Engineer: The target is a phage gp6-like head-tail connector protein from Eubacteriales: MTVSLEEVKLYLRVDSNEEDELITSFIFTIEELCEGVLRRPLTEFAIVPETIKQAILYGVGCLYEQREIADIKAILVFLKSVLFSYRQEEW

The starting nanobody, numbered sequentially along its chain, is: QVQLQESGGGLVQAGGSLRLSCAASGRTSNLVVMAWFRQTPGKEREFVAAIDLKREIALYADSVKGRLTISRGNAKNTVSLQMNVLKPDDTAVYYCAAAEIDSETGVDYWGQGTQVTVSS

Computed backbone of the complex, before any changes:
Amino acid sequence: MTVSLEEVKLYLRVDSNEEDELITSFIFTIEELCEGVLRRPLTEFAIVPETIKQAILYGVGCLYEQREIADIKAILVFLKSVLFSYRQEEW
Amino acid sequence: QVQLQESGGGLVQAGGSLRLSCAASGRTSNLVVMAWFRQTPGKEREFVAAIDLKREIALYADSVKGRLTISRGNAKNTVSLQMNVLKPDDTAVYYCAAAEIDSETGVDYWGQGTQVTVSS
């Protein structure tokens, strides 16, 4: 994981362990979305830019706050805008 | 059809401040993101800042974090970029950008650009 569960819990202001598996699943989901937008794995970065880490935190925050009503399209477009300059072209 | 118009660029000494503004007009109801990019000669446009128009959550490029602030303006479909503690490396053409909910790339519309020049 590019961001730790502890970093995410601090961002969400969560201080219990009862939701650890749920939050972990959100982290994986958002990291996969980001890799799709970037068209490359996050492991290709020797040091993951802070902008990408903040994009992951943004996406997890959206899923955590809005769960069943979260608009994945809106999350995805914001990720595409923020990650626009890091995206790998198909050539 | 959305048109973006930037304003507020100019010449400023290092350490100074500028405030850029961008107004969106036309069919703006589907816009969900507004952003700023910048470009120096010989380089590709680079991300500076974006704001989620619904949640008003902003994100920034590493190089500008803590110095630049994107926010919603007072007028509908307007965003501002407050630029503080400017450095010569911030010299660039600054472009407003916007995206709709179904954007393929994350930017559907670009403004014409406004020049920011930071002298030492």
């Amino acid at each position: 994981m590019t961001v730790s569960l502890e970093e995410v819990k601090l961002y969400l202001r969560v201080d219990s362990n009862e939701e650890d598996e749920l939050i972990t699943s959100f982290i994986f989901t958002i990291e996969e979305l980001c890799e799709g937008v970037l068209r490359r794995p996050l492991t290709e970065f020797a040091i993951v830019p802070e902008t990408i880490k903040q994009a992951i935190l943004y996406g997890v925050g959206c899923l955590y706050e809005q769960r069943e009503i979260a608009d994945i399209k809106a999350i995805l477009v914001f990720l595409k805008s923020v990650l626009f300059s890091y995206r790998q072209e198909e050539w | 059809q959305v048109q973006l118009q930037e304003s507020g660029g100019g010449l400023v000494q290092a350490g100074g401040s500028l405030r850029l503004s961008c107004a969106a007009s036309g069919r703006t109801s589907n816009l969900v993101v507004m952003a700023w990019f910048r470009q120096t000669p010989g380089k590709e446009r680079e991300f500076v800042a974006a704001i989620d128009l619904k949640r008003e959550i902003a994100l920034y490029a590493d190089s500008v974090k803590g110095r630049l602030t994107i926010s919603r303006g007072n007028a509908k479909n307007t965003v501002s970029l407050q630029m503080n503690v400017l450095k010569p490396d911030d010299t660039a053409v600054y472009y407003c950008a916007a995206a709709e909910i179904d954007s393929e790339t994350g930017v559907d519309y670009w403004g014409q650009g406004t020049q920011v020049t930071v002298s030492s």

How does it sit?

Analyst: Mostly against target helices, with CDR2 around the target's Tyr58 and Phe78, CDR3 running from Lys73 to Arg87, and framework aromatics covering Phe84. Nothing here is made or measured; structures and binding effects are all predictions.

Engineer: Binder Asp52 in CDR2 hydrogen-bonds to target Tyr58 and lies against Phe78; the backbone of CDR3's Thr105 bonds to target Arg87. Say whether D52R with T105P raises binding.

Analyst: It doesn't; predicted binding falls sharply, with no reliable pose. Arginine may crowd the aromatics, or proline may distort the loop.

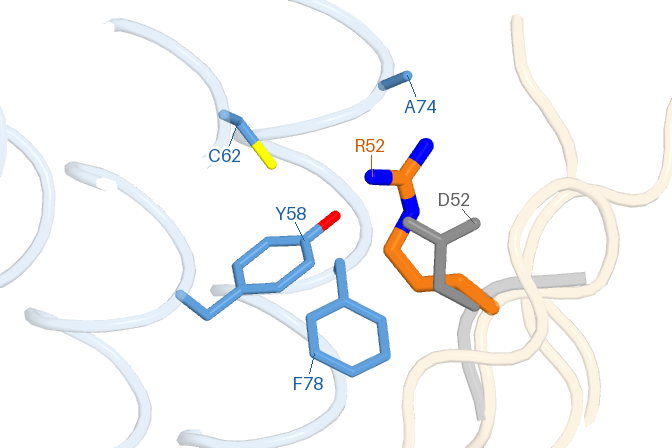
D52R laid onto the parent's pose near target Tyr58 and Phe78, with the old side chain gray, the new orange and target residues blue. Dashes in these pictures mark polar contacts in a single prediction; only those that persist from model to model count as bonds in the text.

Engineer: Binder Ile57 rests on target Tyr58, and CDR3's Ala99 grazes target Val77 and Ser81. What's the likely effect of I57V with A99G?

Analyst: Likely a gain in binding, so this becomes the parent sequence. Val57 keeps its contact, while binder Val32 reaches target Ala74 and binder Val33 shifts from Val77 to Ser81. Less bulk may let CDR1 settle differently.

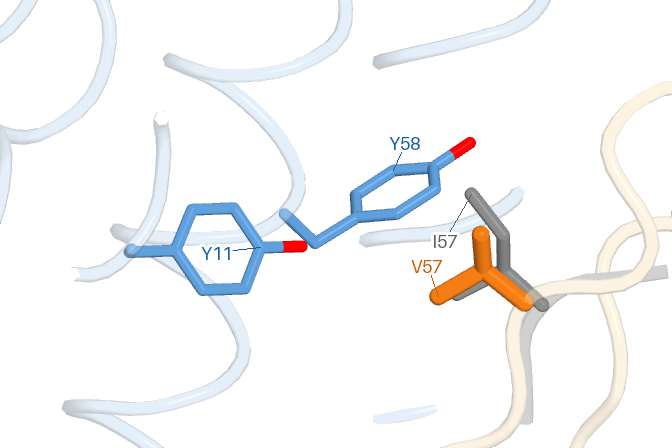
I57V beside target Tyr11 and Tyr58.

Engineer: Can you tell me whether D52Y, I101Y and G106F improve or worsen binding? Asp52 holds target Tyr58; in CDR3, Ile101 covers target Lys73 and Ala74, and Gly106 skims Val77, Lys80 and Ser81.

Analyst: They worsen predicted binding greatly, and no dependable pose emerges. Three new rings may simply not fit.

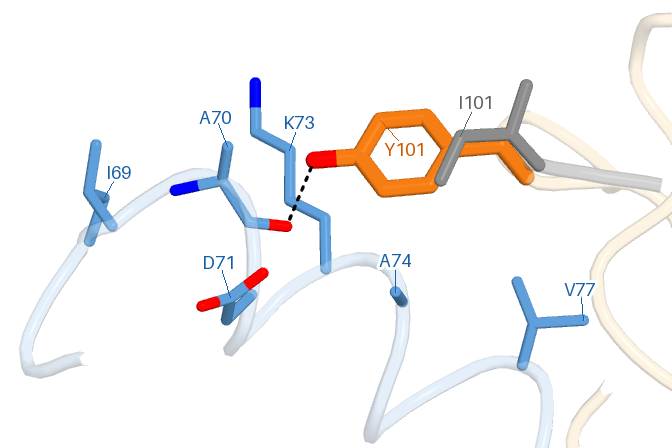
I101Y near target Asp71, Lys73 and Ala74.

Engineer: Binder Val33 meets target Phe78 and Ser81, and Gly99 brushes target Val77. Is it true that V33A with G99N would leave binding unaffected?

Analyst: No, predicted binding drops. Asn99 contacts Val77 and hydrogen-bonds to Ser81, but Ala33 hardly reaches its partners and binder Val32 loses Ala74. The new bond probably cannot repay the lost hydrophobic contact.

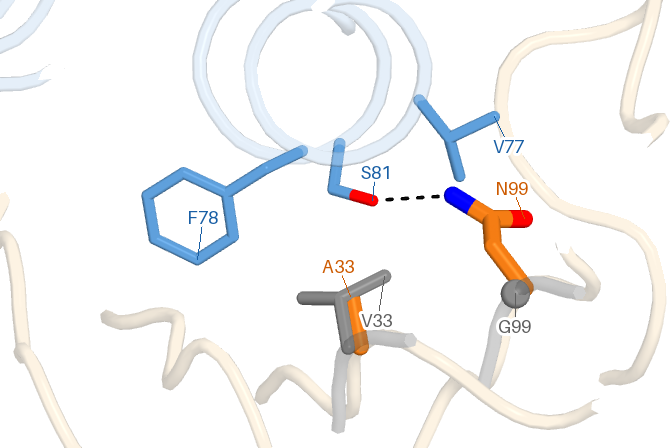
V33A and G99N by target Val77, Phe78 and Ser81.

Engineer: CDR2's Leu59 touches target Gln54, Ala55, Phe78 and Val82; CDR3's Glu100 grazes target Val77. Say whether L59A with E100F raises binding.

Analyst: It does in the predictions, and both carry forward. Ala59 gives up only Ala55, and Phe100 remains peripheral. Binder Tyr60 and Asp62 gain backbone hydrogen bonds to target Gln54 and Thr51, respectively, so the smaller side chain may let the framework approach.

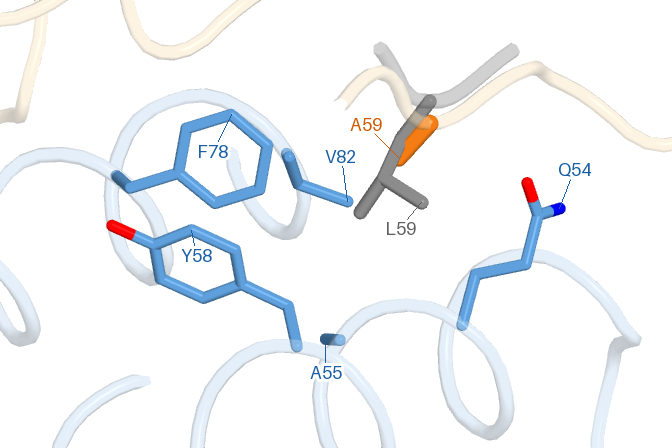
L59A among target Gln54, Ala55, Phe78 and Val82.

Engineer: In CDR1, Val32 touches target Ala74 and Val77, and Val33 touches Phe78 and Ser81. What's the likely effect of V32M with V33S?

Analyst: Likely a loss in binding. Met32 keeps only Val77, and Ser33 makes only faint contact. Compact, nonpolar valines seem to suit this patch.

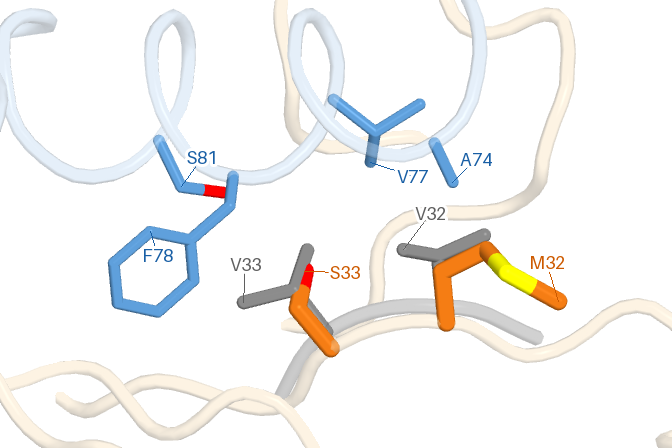
V32M and V33S facing target Ala74, Val77, Phe78 and Ser81.

Engineer: Binder Ala59 meets target Gln54, Phe78 and Val82, and Thr105's backbone binds target Arg87. Do A59L and T105D improve or worsen binding?

Analyst: They worsen predicted binding. Asp105 forms a salt bridge with Arg87 and Leu59 regains Ala55, but binder Tyr60 and Lys65 lose target Gln54. Leucine may prop the framework away. Binder Glu44 also nears target Glu89, a like charge.

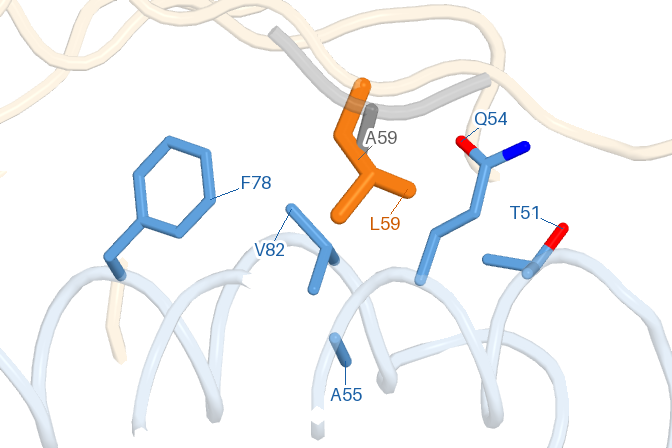
A59L among target Gln54, Ala55, Phe78 and Val82.

Engineer: Binder Val33 leans on target Phe78 and Ser81; CDR2's Ala58 skims Gln54 and Phe78. Would V33I with A58R leave binding unaffected?

Analyst: No, predicted binding drops steeply. Ile33 keeps both partners, but Arg58 only grazes Gln54, which binder Ala59 and Lys65 lose. Added bulk may displace that edge.

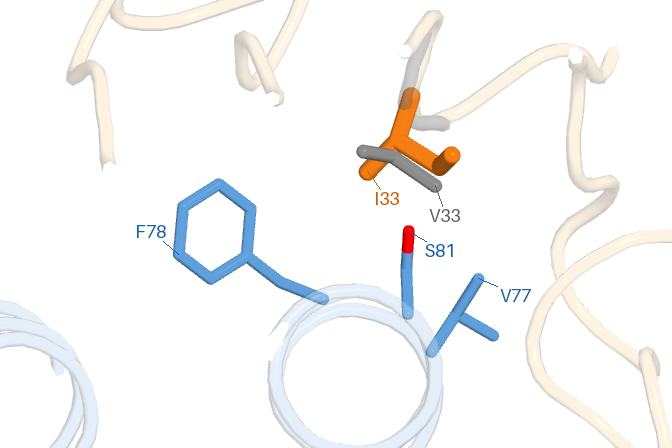
V33I near target Val77, Phe78 and Ser81.

Engineer: Binder Val32 covers target Ala74 and Val77, while Ala59 faces Gln54, Phe78 and Val82. Say whether V32L with A59N raises binding.

Analyst: It doesn't; the predicted loss is large. Leu32 keeps only Ala74. Asn59 bonds to target Thr51's backbone, but binder Tyr60's bond to Gln54 disappears. An amide may be too large and polar beside Phe78 and Val82.

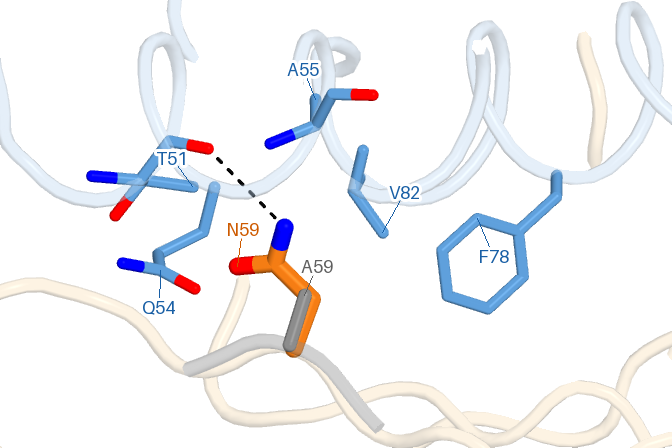
A59N near target Thr51, Gln54, Phe78 and Val82.

Engineer: CDR3's Ser103 touches target Val77, and the backbones of Ser103 and Gly106 bond to target Lys80 and Ser81, respectively. What's the likely effect of S103T with G106D?

Analyst: Likely no real change, so the parent sequence stays. Asp106 pairs with target Arg87, but both backbone bonds go, which may cancel the benefit.

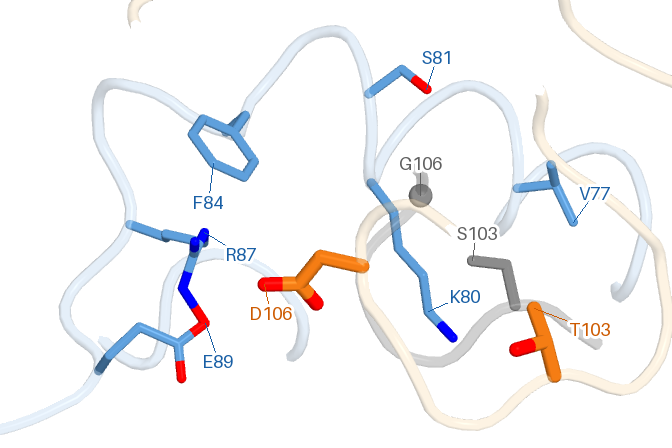
S103T and G106D near target Lys80, Ser81 and Arg87.

Engineer: CDR2's Ile51 brushes target Phe78, and Ile101 lies over Lys73 and Ala74. Can you tell me whether I51S with I101Y improves or worsens binding?

Analyst: It worsens predicted binding, although Tyr101 keeps those contacts and hydrogen-bonds to target Asp71. Ser51 still brushes Phe78, but binder Asp62 and Lys65 lose contacts. Perhaps isoleucine supports CDR2 from within.

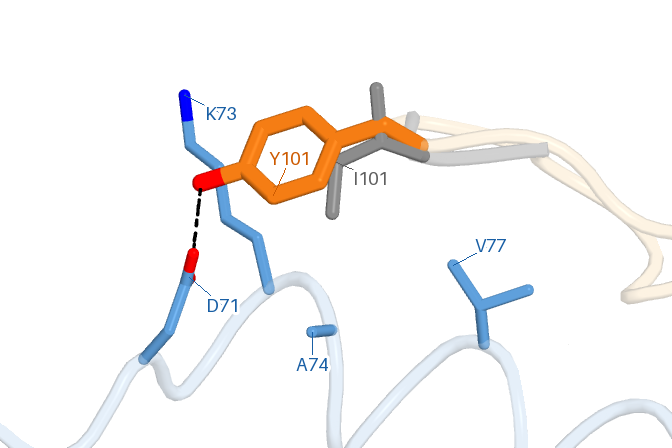
I101Y by target Asp71, Lys73 and Ala74.

Engineer: Binder Asp52 hydrogen-bonds to target Tyr58, which Val57 also touches. Is it true that D52E with V57I would leave binding unaffected?

Analyst: No, it is expected to drop. Both still touch Tyr58, but the hydrogen bond is gone. Glutamate keeps the charge yet probably overshoots.

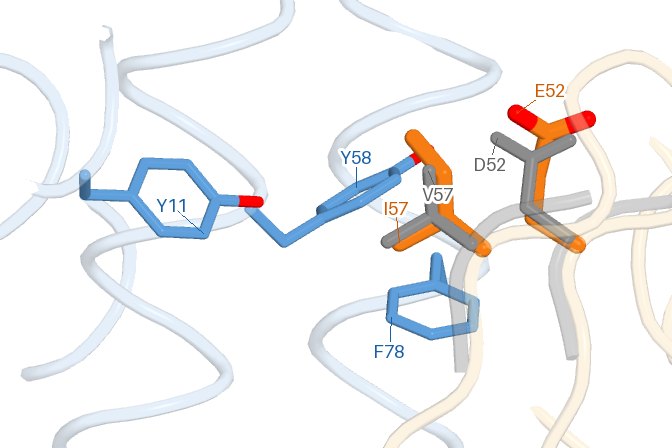
D52E and V57I around target Tyr58 and Phe78.

Engineer: With binder Asp52 on target Tyr58 and Phe78, and Ile101 on Lys73 and Ala74, say whether D52S with I101V raises binding.

Analyst: It doesn't; computed binding falls heavily. Both keep their neighbors, but Ser52 lacks the Tyr58 hydrogen bond, a plausible cause. Valine's smaller surface may contribute.

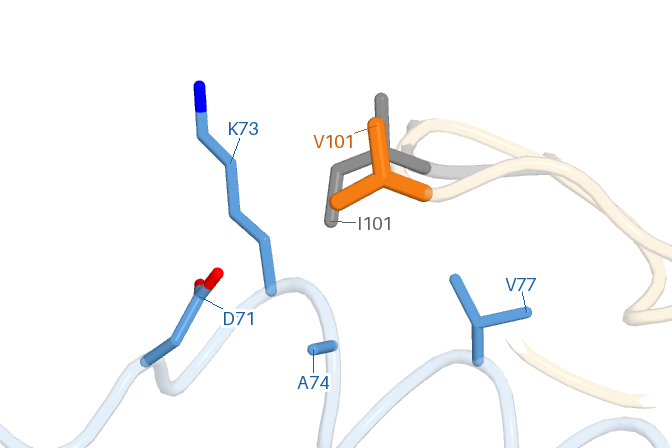
I101V beside target Lys73 and Ala74.

Engineer: CDR2's Leu53 has no stable target contact, Thr105's backbone binds target Arg87, and CDR3's Val107 touches target Phe84. What's the likely effect of L53I, T105D and V107Q?

Analyst: Likely a gain, and all three join the parent sequence. Ile53 stays uninvolved, Gln107 keeps Phe84, Asp105 salt-bridges Arg87, and binder Glu104's backbone bonds to target Lys80. Charge pairing may help, though T105D also appears in the losing A59L variant and cannot take sole credit.

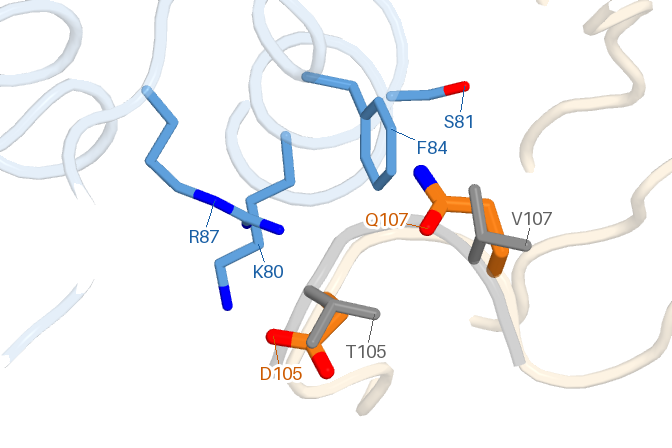
T105D and V107Q near target Lys80, Phe84 and Arg87.

Engineer: Binder Asp52 still bonds to target Tyr58, and Gln107 rests on Phe84. Do D52E and Q107V improve or worsen binding?

Analyst: They worsen it in the predictions. Glu52 again misses the hydrogen bond. Val107 trades Phe84 for a backbone bond to target Ser81, and binder Ser103 loses Val77 and Lys80. Either site could be responsible.

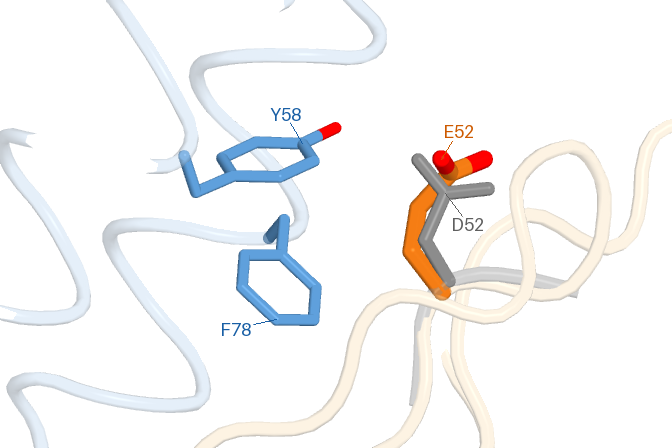
D52E beside target Tyr58 and Phe78.

Engineer: CDR3's Asp102 salt-bridges target Lys73, with Asp52 on Tyr58 and Gln107 on Phe84. Would D52Y, D102R and Q107I leave binding unaffected?

Analyst: No, predicted binding plunges. Tyr52 adds target Ala74 and Ile107 adds Ser81, but the Tyr58 hydrogen bond vanishes. Arg102 loses steady contact, plausibly repelled by Lys73.

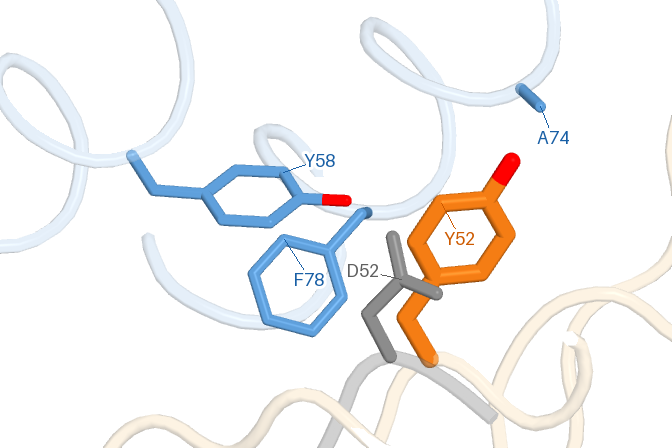
D52Y near target Tyr58, Ala74 and Phe78.

Engineer: CDR2's Arg55 touches target Cys62 and salt-bridges Glu65, while Asp105 pairs with Arg87. Say whether R55Q with D105Q raises binding.

Analyst: It doesn't; predicted binding is flat, and the parent sequence stands. Both salt bridges go, but Gln105's backbone binds Arg87, and binder Gly106 and Gln107 gain hydrogen bonds. These may compensate, or the bridges may be worth little.

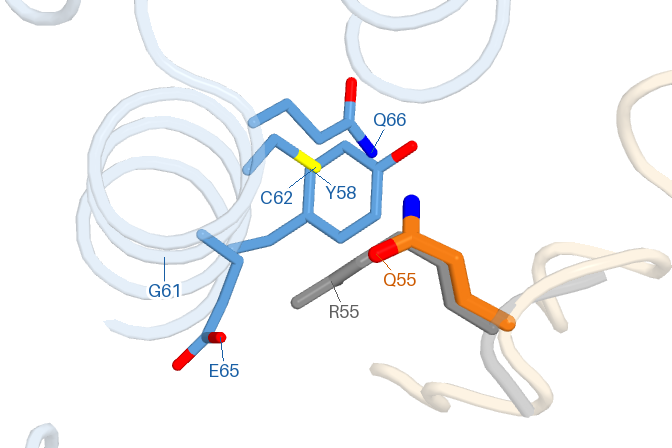
R55Q near target Cys62, Glu65 and Gln66.

Engineer: CDR2's Ala50 sits against target Phe78, and Ile101 against Lys73 and Ala74. What's the likely effect of A50P with I101M?

Analyst: Likely a large loss. Met101 keeps its contacts and Pro50 adds target Val82, but binder Phe47 loses Ser81 and Asp62 loses its bond to Glu50. Proline may distort the strand leading into CDR2.

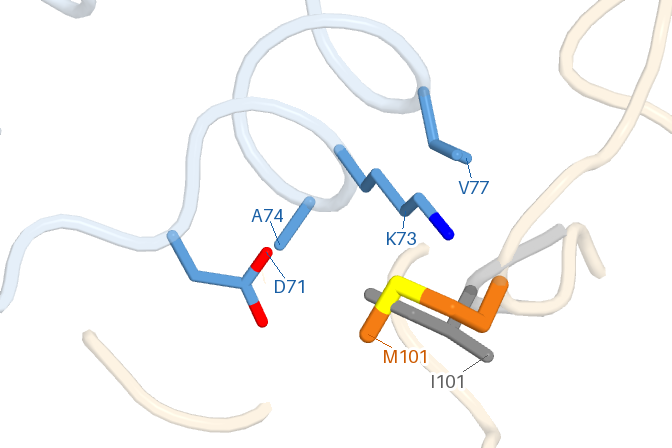
I101M beside target Lys73 and Ala74.

Engineer: Which design is best overall?

Analyst: The one carrying L53I, I57V, L59A, A99G, E100F, T105D and V107Q, predicted to bind far better than the start: QVQLQESGGGLVQAGGSLRLSCAASGRTSNLVVMAWFRQTPGKEREFVAAIDIKREVAAYADSVKGRLTISRGNAKNTVSLQMNVLKPDDTAVYYCAAGFIDSEDGQDYWGQGTQVTVSS

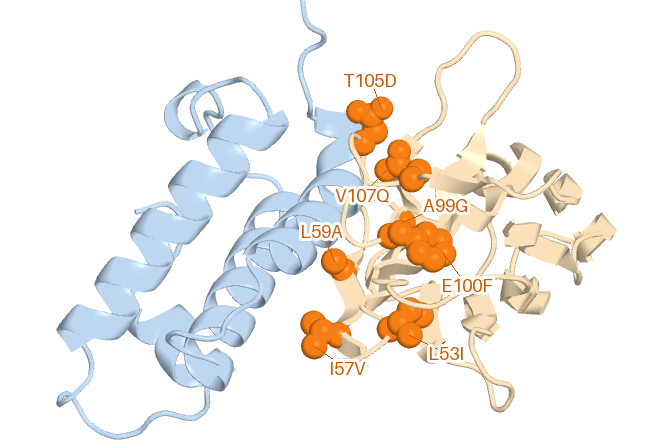
The final complex, target pale blue and binder pale orange, with substituted side chains as orange spheres.

Engineer: What does this target want?

Analyst: The predictions favor compact nonpolar side chains along target Ala74, Val77, Phe78 and Val82: binder Val32, Val33, Ala50, Ala59 and Ile101. Small Ala59 seems to let binder Tyr60, Asp62 and Lys65 engage the target between Pro49 and Gln54, while framework Phe37 and Phe47 cover target Phe84 and Val82.

They also favor binder Asp52 bonding to target Tyr58, with Val57 alongside, and Asp102 facing target Lys73. The salt bridges from binder Arg55 and Asp105 look replaceable. Avoid replacing Asp52, adding bulk at binder positions 58 and 59, introducing proline, or facing Lys73 with positive charge. Because substitutions come in groups, each of these preferences is an inference.